# Design review: an antibody Fv against an Enterococcus phage holin

The target was an LLH-family phage holin from Enterococcus, or possibly one domain of it.

Target sequence: MSKEIVKNEVVKVVAEMAKREVPNEVKKRTAVATINRFLNENKDLSLSDKEIDDLIEEVVSDGSE

Starting Fv, numbered sequentially along each chain: VH: QVQLVQSGAEVKKPGSSVKVSCKASGYTFSSYAMHWVRQAPGQGLEWMGVILHGDFPLDYNQRFKGRVTITADESTSTAYMELSSLRSEDTAVYYCARQDYDLGALDYWGQGTLVTVSS VL: DIVMTQTPLSLSVTPGQPASISCRSSRSLYFESFGTLLHWYLQKPGQSPQLLIYKASDRYIGVPDRFSGSGSGTDFTLKISRVEAEDVGVYYCSQSYDTLHTFGQGTKLEIK

Modelled complex:
Amino acid sequence: MSKEIVKNEVVKVVAEMAKREVPNEVKKRTAVATINRFLNENKDLSLSDKEIDDLIEEVVSDGSE
Amino acid sequence: QVQLVQSGAEVKKPGSSVKVSCKASGYTFSSYAMHWVRQAPGQGLEWMGVILHGDFPLDYNQRFKGRVTITADESTSTAYMELSSLRSEDTAVYYCARQDYDLGALDYWGQGTLVTVSS
Amino acid sequence: DIVMTQTPLSLSVTPGQPASISCRSSRSLYFESFGTLLHWYLQKPGQSPQLLIYKASDRYIGVPDRFSGSGSGTDFTLKISRVEAEDVGVYYCSQSYDTLHTFGQGTKLEIK
Repeated sequence: MSKEIVKNEVVKVVAEMAKREVPNEVKKRTAVATINRFLNENKDLSLSDKEIDDLIEEVVSDGSE
Repeated sequence: QVQLVQSGAEVKKPGSSVKVSCKASGYTFSSYAMHWVRQAPGQGLEWMGVILHGDFPLDYNQRFKGRVTITADESTSTAYMELSSLRSEDTAVYYCARQDYDLGALDYWGQGTLVTVSS
Repeated sequence: DIVMTQTPLSLSVTPGQPASISCRSSRSLYFESFGTLLHWYLQKPGQSPQLLIYKASDRYIGVPDRFSGSGSGTDFTLKISRVEAEDVGVYYCSQSYDTLHTFGQGTKLEIK
């Protein structure tokens, strides 16, 4: 439940970052801050920092498309 | 040397709009997010919004209910903040500030632009 | 929103004496890959804010070593070991944990 909903948001955020010509480190910080904002606004959803990092890395590495 | 130079002070009537500019120099403009923060007289700092790159605003403070538009022109390395439907409580000094990705903090600030809204 | 609460809101210090300012956040500001996303700014009279401390404890370039930051999780402290006249102004803690940055109310430091 929570992880699938958060993963969908991560996919959306990563896709938006992929459109921009900025360093990957900026993309990572921006994605993390955006997901943290989403979780603050949806308090019935929760993931640890590591789970968020792992989801972002999973989506980024799956972006070989 | 990093500099953020903002447009000059403005006096506005209620119901009008103001557009404040922030010209950046001394760094690669598109590699840093730009934030806007305001400060009403005698008050603390209030975050307004952030733009990462070009026409990509990342987020706005919802207390402004869509009255804030943040944009940037990469060809002139200039960020803009427009506040519409001005009210007397919008009287404040408006700052632009650059966010360094590694620090996470706002490491350079513009000099501030006083916007006075009076009837 | 992440609420940042500073204490005290005002502080009057004899030159050469220490000062301490507390900041509490409504949630942890730690993110494993970035560290603690708590920062301290000083706004001197008539000036823009300037960065003093980032990531809770790291001094920004050019900041004297009499300034130190500490804390983790939700409780943070800025200390000035020996207050000088140039240290007067308003100190703000701030978080960059999410996109909506928030600031403490500010602590006004005065020389008595």

All structures and binding outcomes below were predicted by computation, and none was measured.

## Trial 1

VH Asp102Asn, VL Tyr30Gln and VL Ser96Gln together placed predicted binding far below the starting design, which served as the first reference. VH Asp102 and VL Ser96 had only grazed target Arg29, and VL Tyr30 had grazed target Asp49. The variant had no reliable pose, and such faint contacts did not explain the loss.

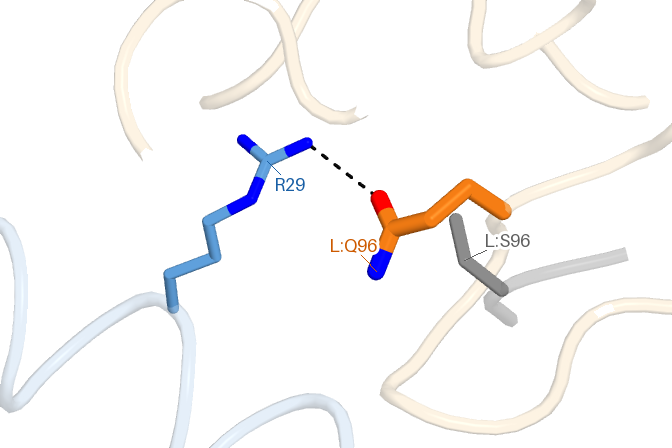
VL Ser96Gln beside target Arg29, with the old side chain gray, the new one orange and the target blue. The close-ups each come from a single predicted structure, whose polar contacts are dashed; some don't hold up in repeat predictions, and the text doesn't count them.

## Trial 2

With VH Leu58Gln, VH Gln99Tyr and VL Tyr30His, binding was predicted to be much looser. VH Leu58 had rested against target Thr30, while VH Gln99 and VL Tyr30 brushed target Arg29 and Asp49, respectively. No dependable complex emerged. Lost leucine packing or crowding by the new tyrosine could have contributed.

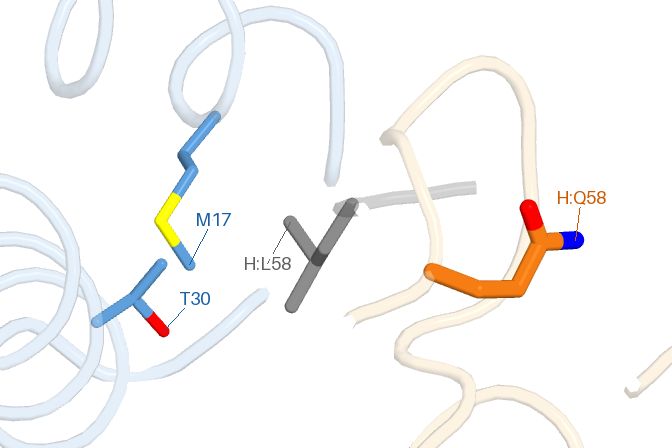
VH Leu58Gln with target Met17 and Thr30.

## Trial 3

Once VH Tyr101Ser and VL Asp98Gly were made, the modelled interaction was severely undermined. VH Tyr101 had lain against target Glu25 and Val26, with a backbone hydrogen bond to Arg29. VL Asp98 had contacted target Asn36 and formed a salt bridge with Arg37. Shrinking both probably removed packing and charge pairing at once, though the variant's pose was uncertain.

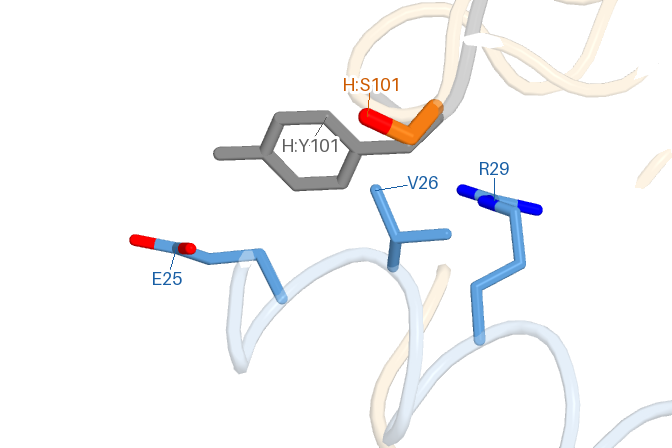
VH Tyr101Ser overlaid on the reference pose, with target Glu25, Val26 and Arg29.

## Trial 4

VH Ser31Thr was about neutral for predicted binding and was not kept. Serine and threonine both sat against target Pro23, so the extra methyl group in CDR-H1 appeared to add little.

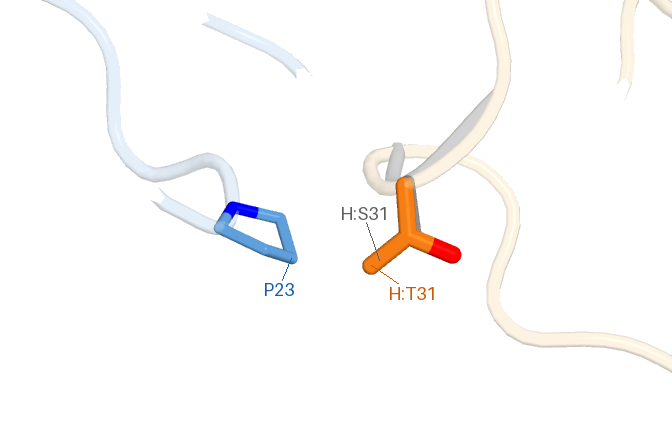
VH Ser31Thr beside target Pro23.

## Trial 5

VH Ser30Glu was expected to leave the Fv about as able to bind as the reference, which stayed in place. Both residues only skimmed target Glu21 and Val22, suggesting that this CDR-H1 position was too peripheral for the added charge to matter.

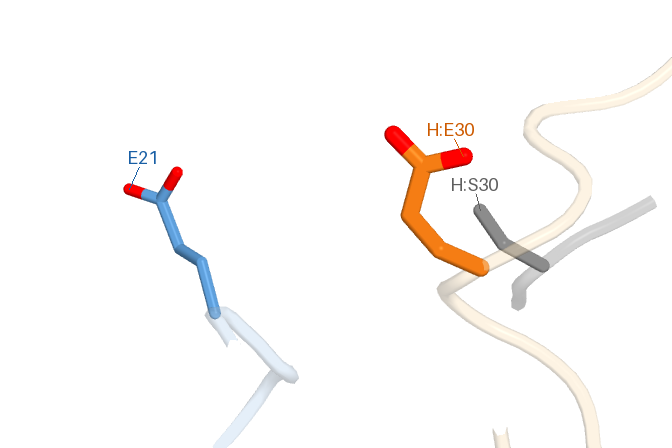
VH Ser30Glu beside target Glu21.

## Trial 6

Modelling of VH Leu52Tyr, VL Phe31Arg and VL Thr99Leu indicated impaired binding. VH Leu52 had covered target Met17, Val22 and Val26; VL Phe31 had lain across target Val32, Asp49, Ile52 and Asp53; and VL Thr99 had met target Ala33. The variant could not be placed reliably. Arginine may have replaced the ring's packing poorly despite the nearby aspartates, but either of the other swaps could also have been responsible.

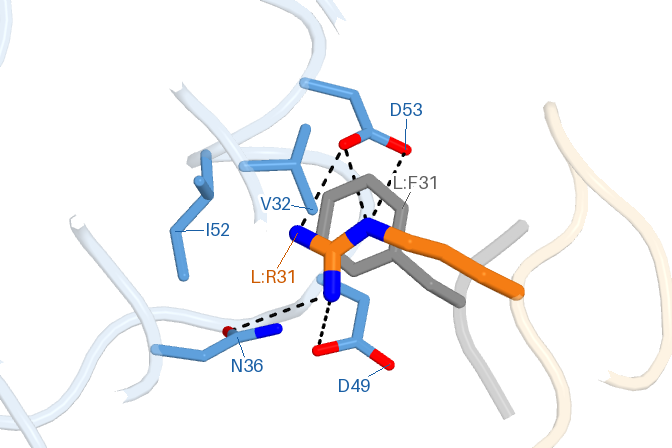
VL Phe31Arg with target Val32, Asn36, Asp49, Ile52 and Asp53.

## Trial 7

VL Thr99Asp alone ranked far below the reference in predicted binding. The CDR-L3 threonine had nestled against target Ala33, and the variant gave no trustworthy pose. A likely cause was the cost of burying a carboxylate against a small nonpolar side chain.

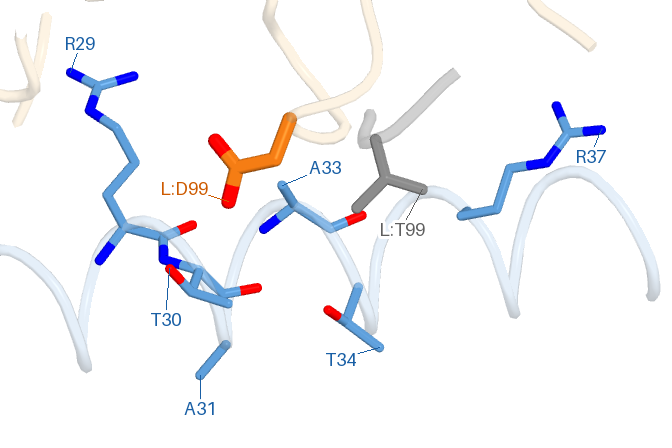
VL Thr99Asp overlaid on the reference pose, with target Arg29, Thr30, Ala31, Ala33, Thr34 and Arg37.

## Trial 8

VL Tyr30Glu with VL Thr99Tyr was predicted to bind more loosely. VL position 30 lost its faint contact with target Asp49, and the new tyrosine only brushed target Arg29 and Ala33. The Fv also adopted a different pose, perhaps because the ring did not fit where threonine had packed against target Ala33.

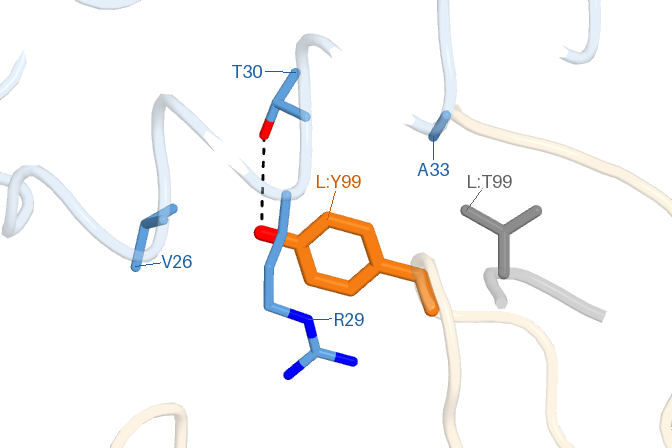
VL Thr99Tyr with target Val26, Arg29, Thr30 and Ala33, the reference Fv overlaid on the variant's pose.

## Trial 9

After VL Phe34Thr, the computed interaction was greatly weakened. This CDR-L1 ring had leaned on target Lys28, Arg29 and Val32, and the variant had no convincing pose. The short, branched threonine presumably gave up that packing without supplying anything in return.

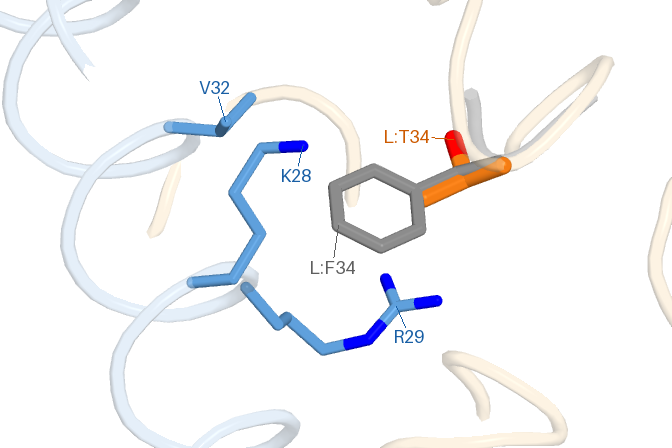
VL Phe34Thr overlaid on the reference pose, with target Lys28, Arg29 and Val32.

## Trial 10

The predicted effect of VH Gly104Phe was roughly neutral, and the swap was dropped. The new CDR-H3 ring packed against target Arg29, which glycine had hardly reached. VH Asp102 gained a salt bridge to that arginine, and VL Lys55 no longer held a like charge near it, but VL Phe34 lost contact with target Lys28. These changes may have offset one another.

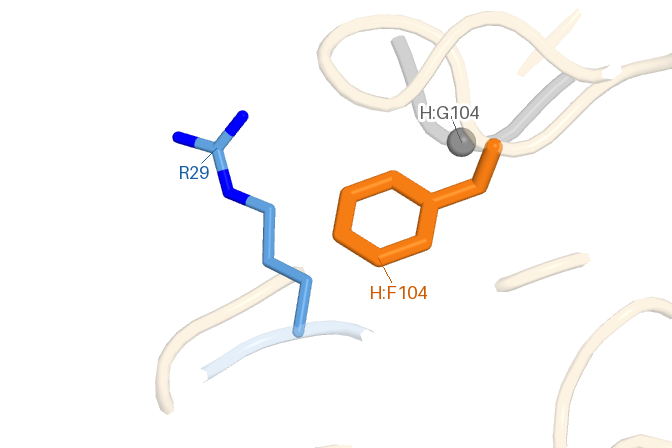
VH Gly104Phe beside target Arg29.

## Trial 11

VH Leu52Tyr, VH Phe56Trp and VL Asp98Leu were expected to leave the Fv far less able to bind. In CDR-H2, Leu52 had contacted target Met17, Val22 and Val26, and VH Phe56 had contacted target Glu16, Met17 and Arg20. Larger rings may have crowded this patch, while VL Leu98 could not keep the salt bridge to target Arg37. No reliable pose was found, and the effects could not be separated.

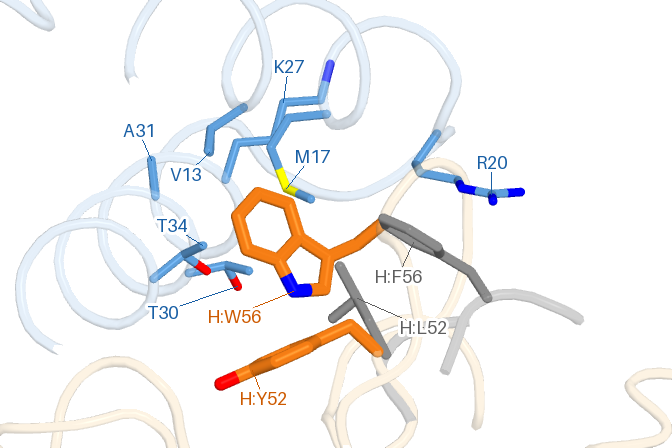
VH Phe56Trp and Leu52Tyr overlaid on the reference pose, with target residues including Met17, Arg20 and Thr30.

## Trial 12

For VL Tyr30Arg with VL Phe34Asn, modelling indicated improved binding, and the variant became the reference. VL Asn34 gave up the ring's contacts with target Lys28 and Val32, but stayed against Arg29 and hydrogen-bonded to it. An amide oxygen suits arginine, and may have offered what threonine could not in trial 9.

VL Arg30, like the tyrosine, only grazed target Asp49. Elsewhere, VL Glu32 settled against target Asp49, and VH Tyr101 lost its backbone hydrogen bond to target Arg29.

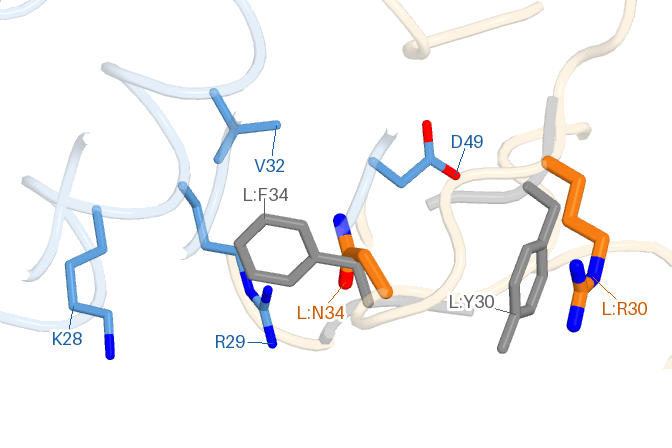
VL Phe34Asn and Tyr30Arg with target Lys28, Arg29, Val32 and Asp49.

## Trial 13

VH Tyr101Val put predicted binding far below the new reference. Valine contacted target Val26 and Arg29 just as tyrosine had, so the contact partners did not explain the drop. A broad ring may have covered them more fully than a short, branched side chain.

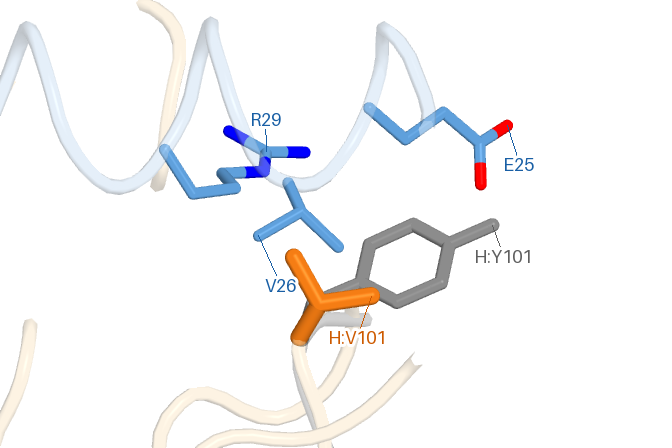
VH Tyr101Val with target Glu25, Val26 and Arg29.

## Trial 14

With VH Tyr101Arg, binding was predicted to be far looser. The ring that had met target Val26 and Arg29 was gone, and the pose became uncertain. Repulsion from target Arg29 may have contributed, but together with the valine result this suggested a preference for an aromatic side chain.

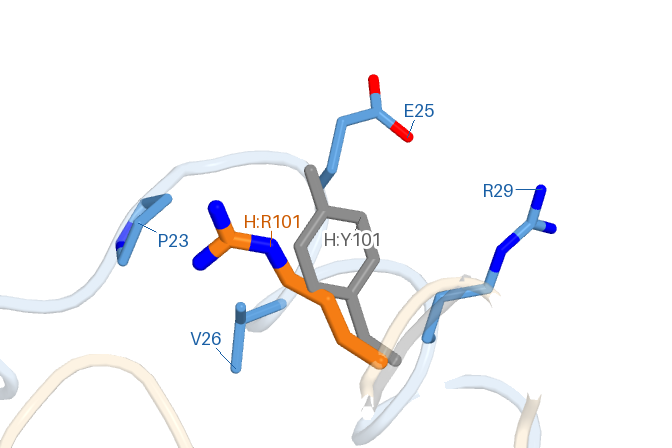
VH Tyr101Arg overlaid on the reference pose, with target Pro23, Glu25, Val26 and Arg29.

## Trial 15

Once VL Leu100Ala was made, the modelled interaction strengthened, and the swap was carried forward. The CDR-L3 alanine still touched target Arg37, which gained a salt bridge with VH Asp59. Trimming the leucine plausibly made room for that pairing.

Farther away, VH Leu52 gained a backbone hydrogen bond to target Arg20 and packing against Val26, while losing target Met17. VH Tyr101 lost its packing against target Arg29.

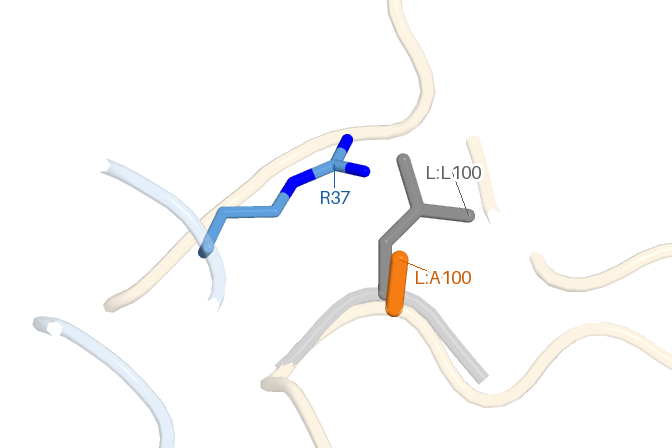
VL Leu100Ala beside target Arg37.

## Trial 16

The reversion VL Arg30Tyr was about neutral for predicted binding, so the reference kept arginine. Either residue made only glancing contact with target Asp49, although VH Tyr101 regained its packing against target Arg29. This suggested that VL Phe34Asn had supplied the gain in trial 12.

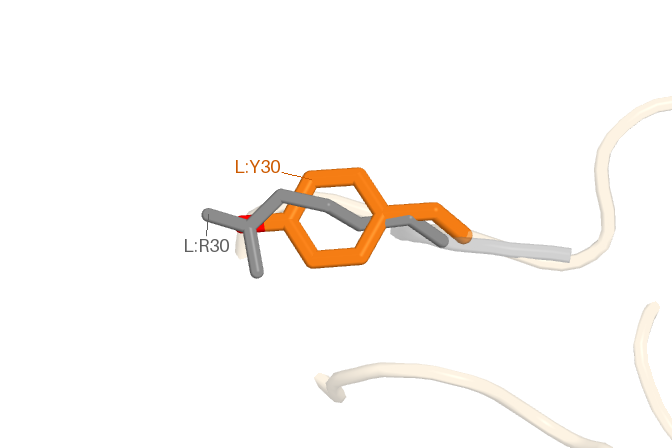
VL Arg30Tyr, with no target residue near enough to be drawn.

## Trial 17

VH Phe56Leu, VH Tyr101Phe and VH Gly104Asp were expected to leave the Fv better able to bind, and all three entered the reference. VH Leu56 kept the packing and backbone hydrogen bond with target Arg20 and also reached Lys19. VH Phe101 retained a ring against target Val26, exchanging contact with target Glu25 for Arg29.

VH Asp104 lay against target Arg29 and formed a salt bridge, where glycine had made no consistent contact. VL Ser96 added a backbone hydrogen bond to that arginine, and VH His53 gained packing against target Val22. The new charge pair was a plausible source of the gain, but none of these swaps was tested alone.

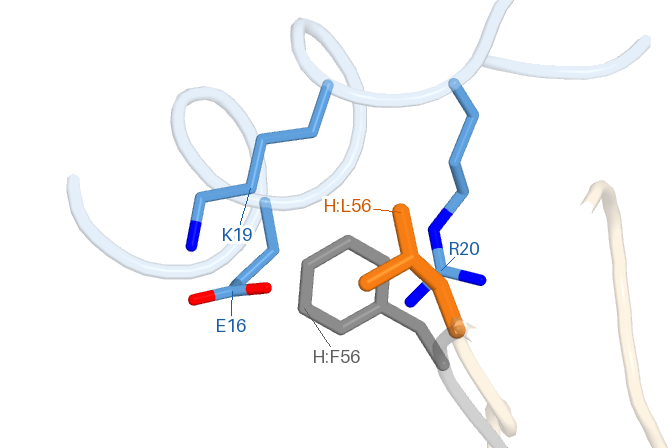
VH Phe56Leu with target Glu16, Lys19 and Arg20.

## Trial 18

Modelling of VH Asp59Gln indicated severely impaired binding, and the aspartate stayed. This CDR-H2 residue had both packed against target Arg37 and paired with its charge, and the variant had no dependable pose. Neutral glutamine cannot form a salt bridge, which supported the view that the pairing gained in trial 15 mattered.

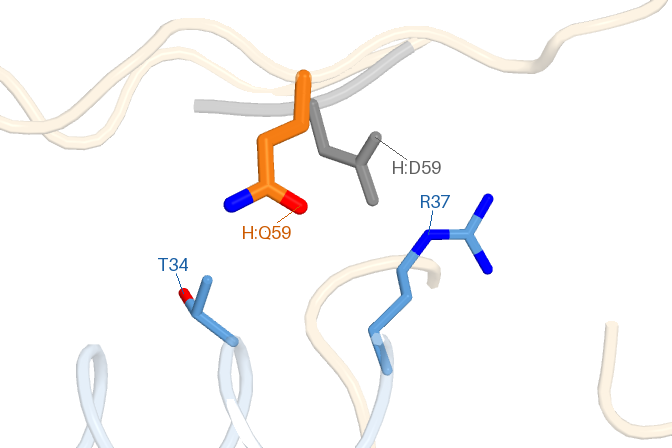
VH Asp59Gln overlaid on the reference pose, with target Thr34 and Arg37.

## The final design

The best design came from trial 17. It carried VH Phe56Leu, Tyr101Phe and Gly104Asp with VL Tyr30Arg, Phe34Asn and Leu100Ala. Its predicted binding was far better than that of the start, and its interface was modelled with confidence.

Final sequence: VH: QVQLVQSGAEVKKPGSSVKVSCKASGYTFSSYAMHWVRQAPGQGLEWMGVILHGDLPLDYNQRFKGRVTITADESTSTAYMELSSLRSEDTAVYYCARQDFDLDALDYWGQGTLVTVSS VL: DIVMTQTPLSLSVTPGQPASISCRSSRSLRFESNGTLLHWYLQKPGQSPQLLIYKASDRYIGVPDRFSGSGSGTDFTLKISRVEAEDVGVYYCSQSYDTAHTFGQGTKLEIK

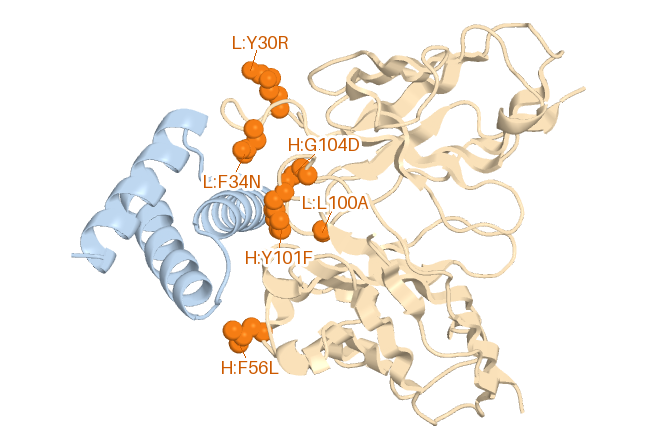
The whole final complex, with the target pale blue, the Fv pale orange and the side chains that differ from the start as orange spheres.

## What this target wants from a binder

The predictions favored acidic and polar partners for two target arginines. Arg29 was held by VH Asp104, VL Asn34 and a backbone hydrogen bond with VL Ser96. Target Arg37 paired with VH Asp59, VL Asp98 and VL Asp1, beside a small alanine at VL position 100. Among these acids, only VH Asp59 was tested alone.

For packing, the predictions favored an aromatic ring at VH position 101, over target Val26 and Arg29, and the compact, uncharged VL Thr99 against target Ala33. The best design also had leucines at VH positions 52, 56 and 58 along the target surface from Lys19 to Thr30, and VL Phe31 against target Val32 and Ile52, though these were varied only in combinations. VH positions 30 and 31 and VL position 30 tolerated the single swaps tried, without benefit.

The predictions disfavored valine or arginine at VH position 101, glutamine at VH 59, threonine at VL 34 and aspartate at VL 99. Less certainly, because other swaps came with them, they also argued against larger side chains at VH 52, VH 56 and VL 99, and against removing the acid at VL 98.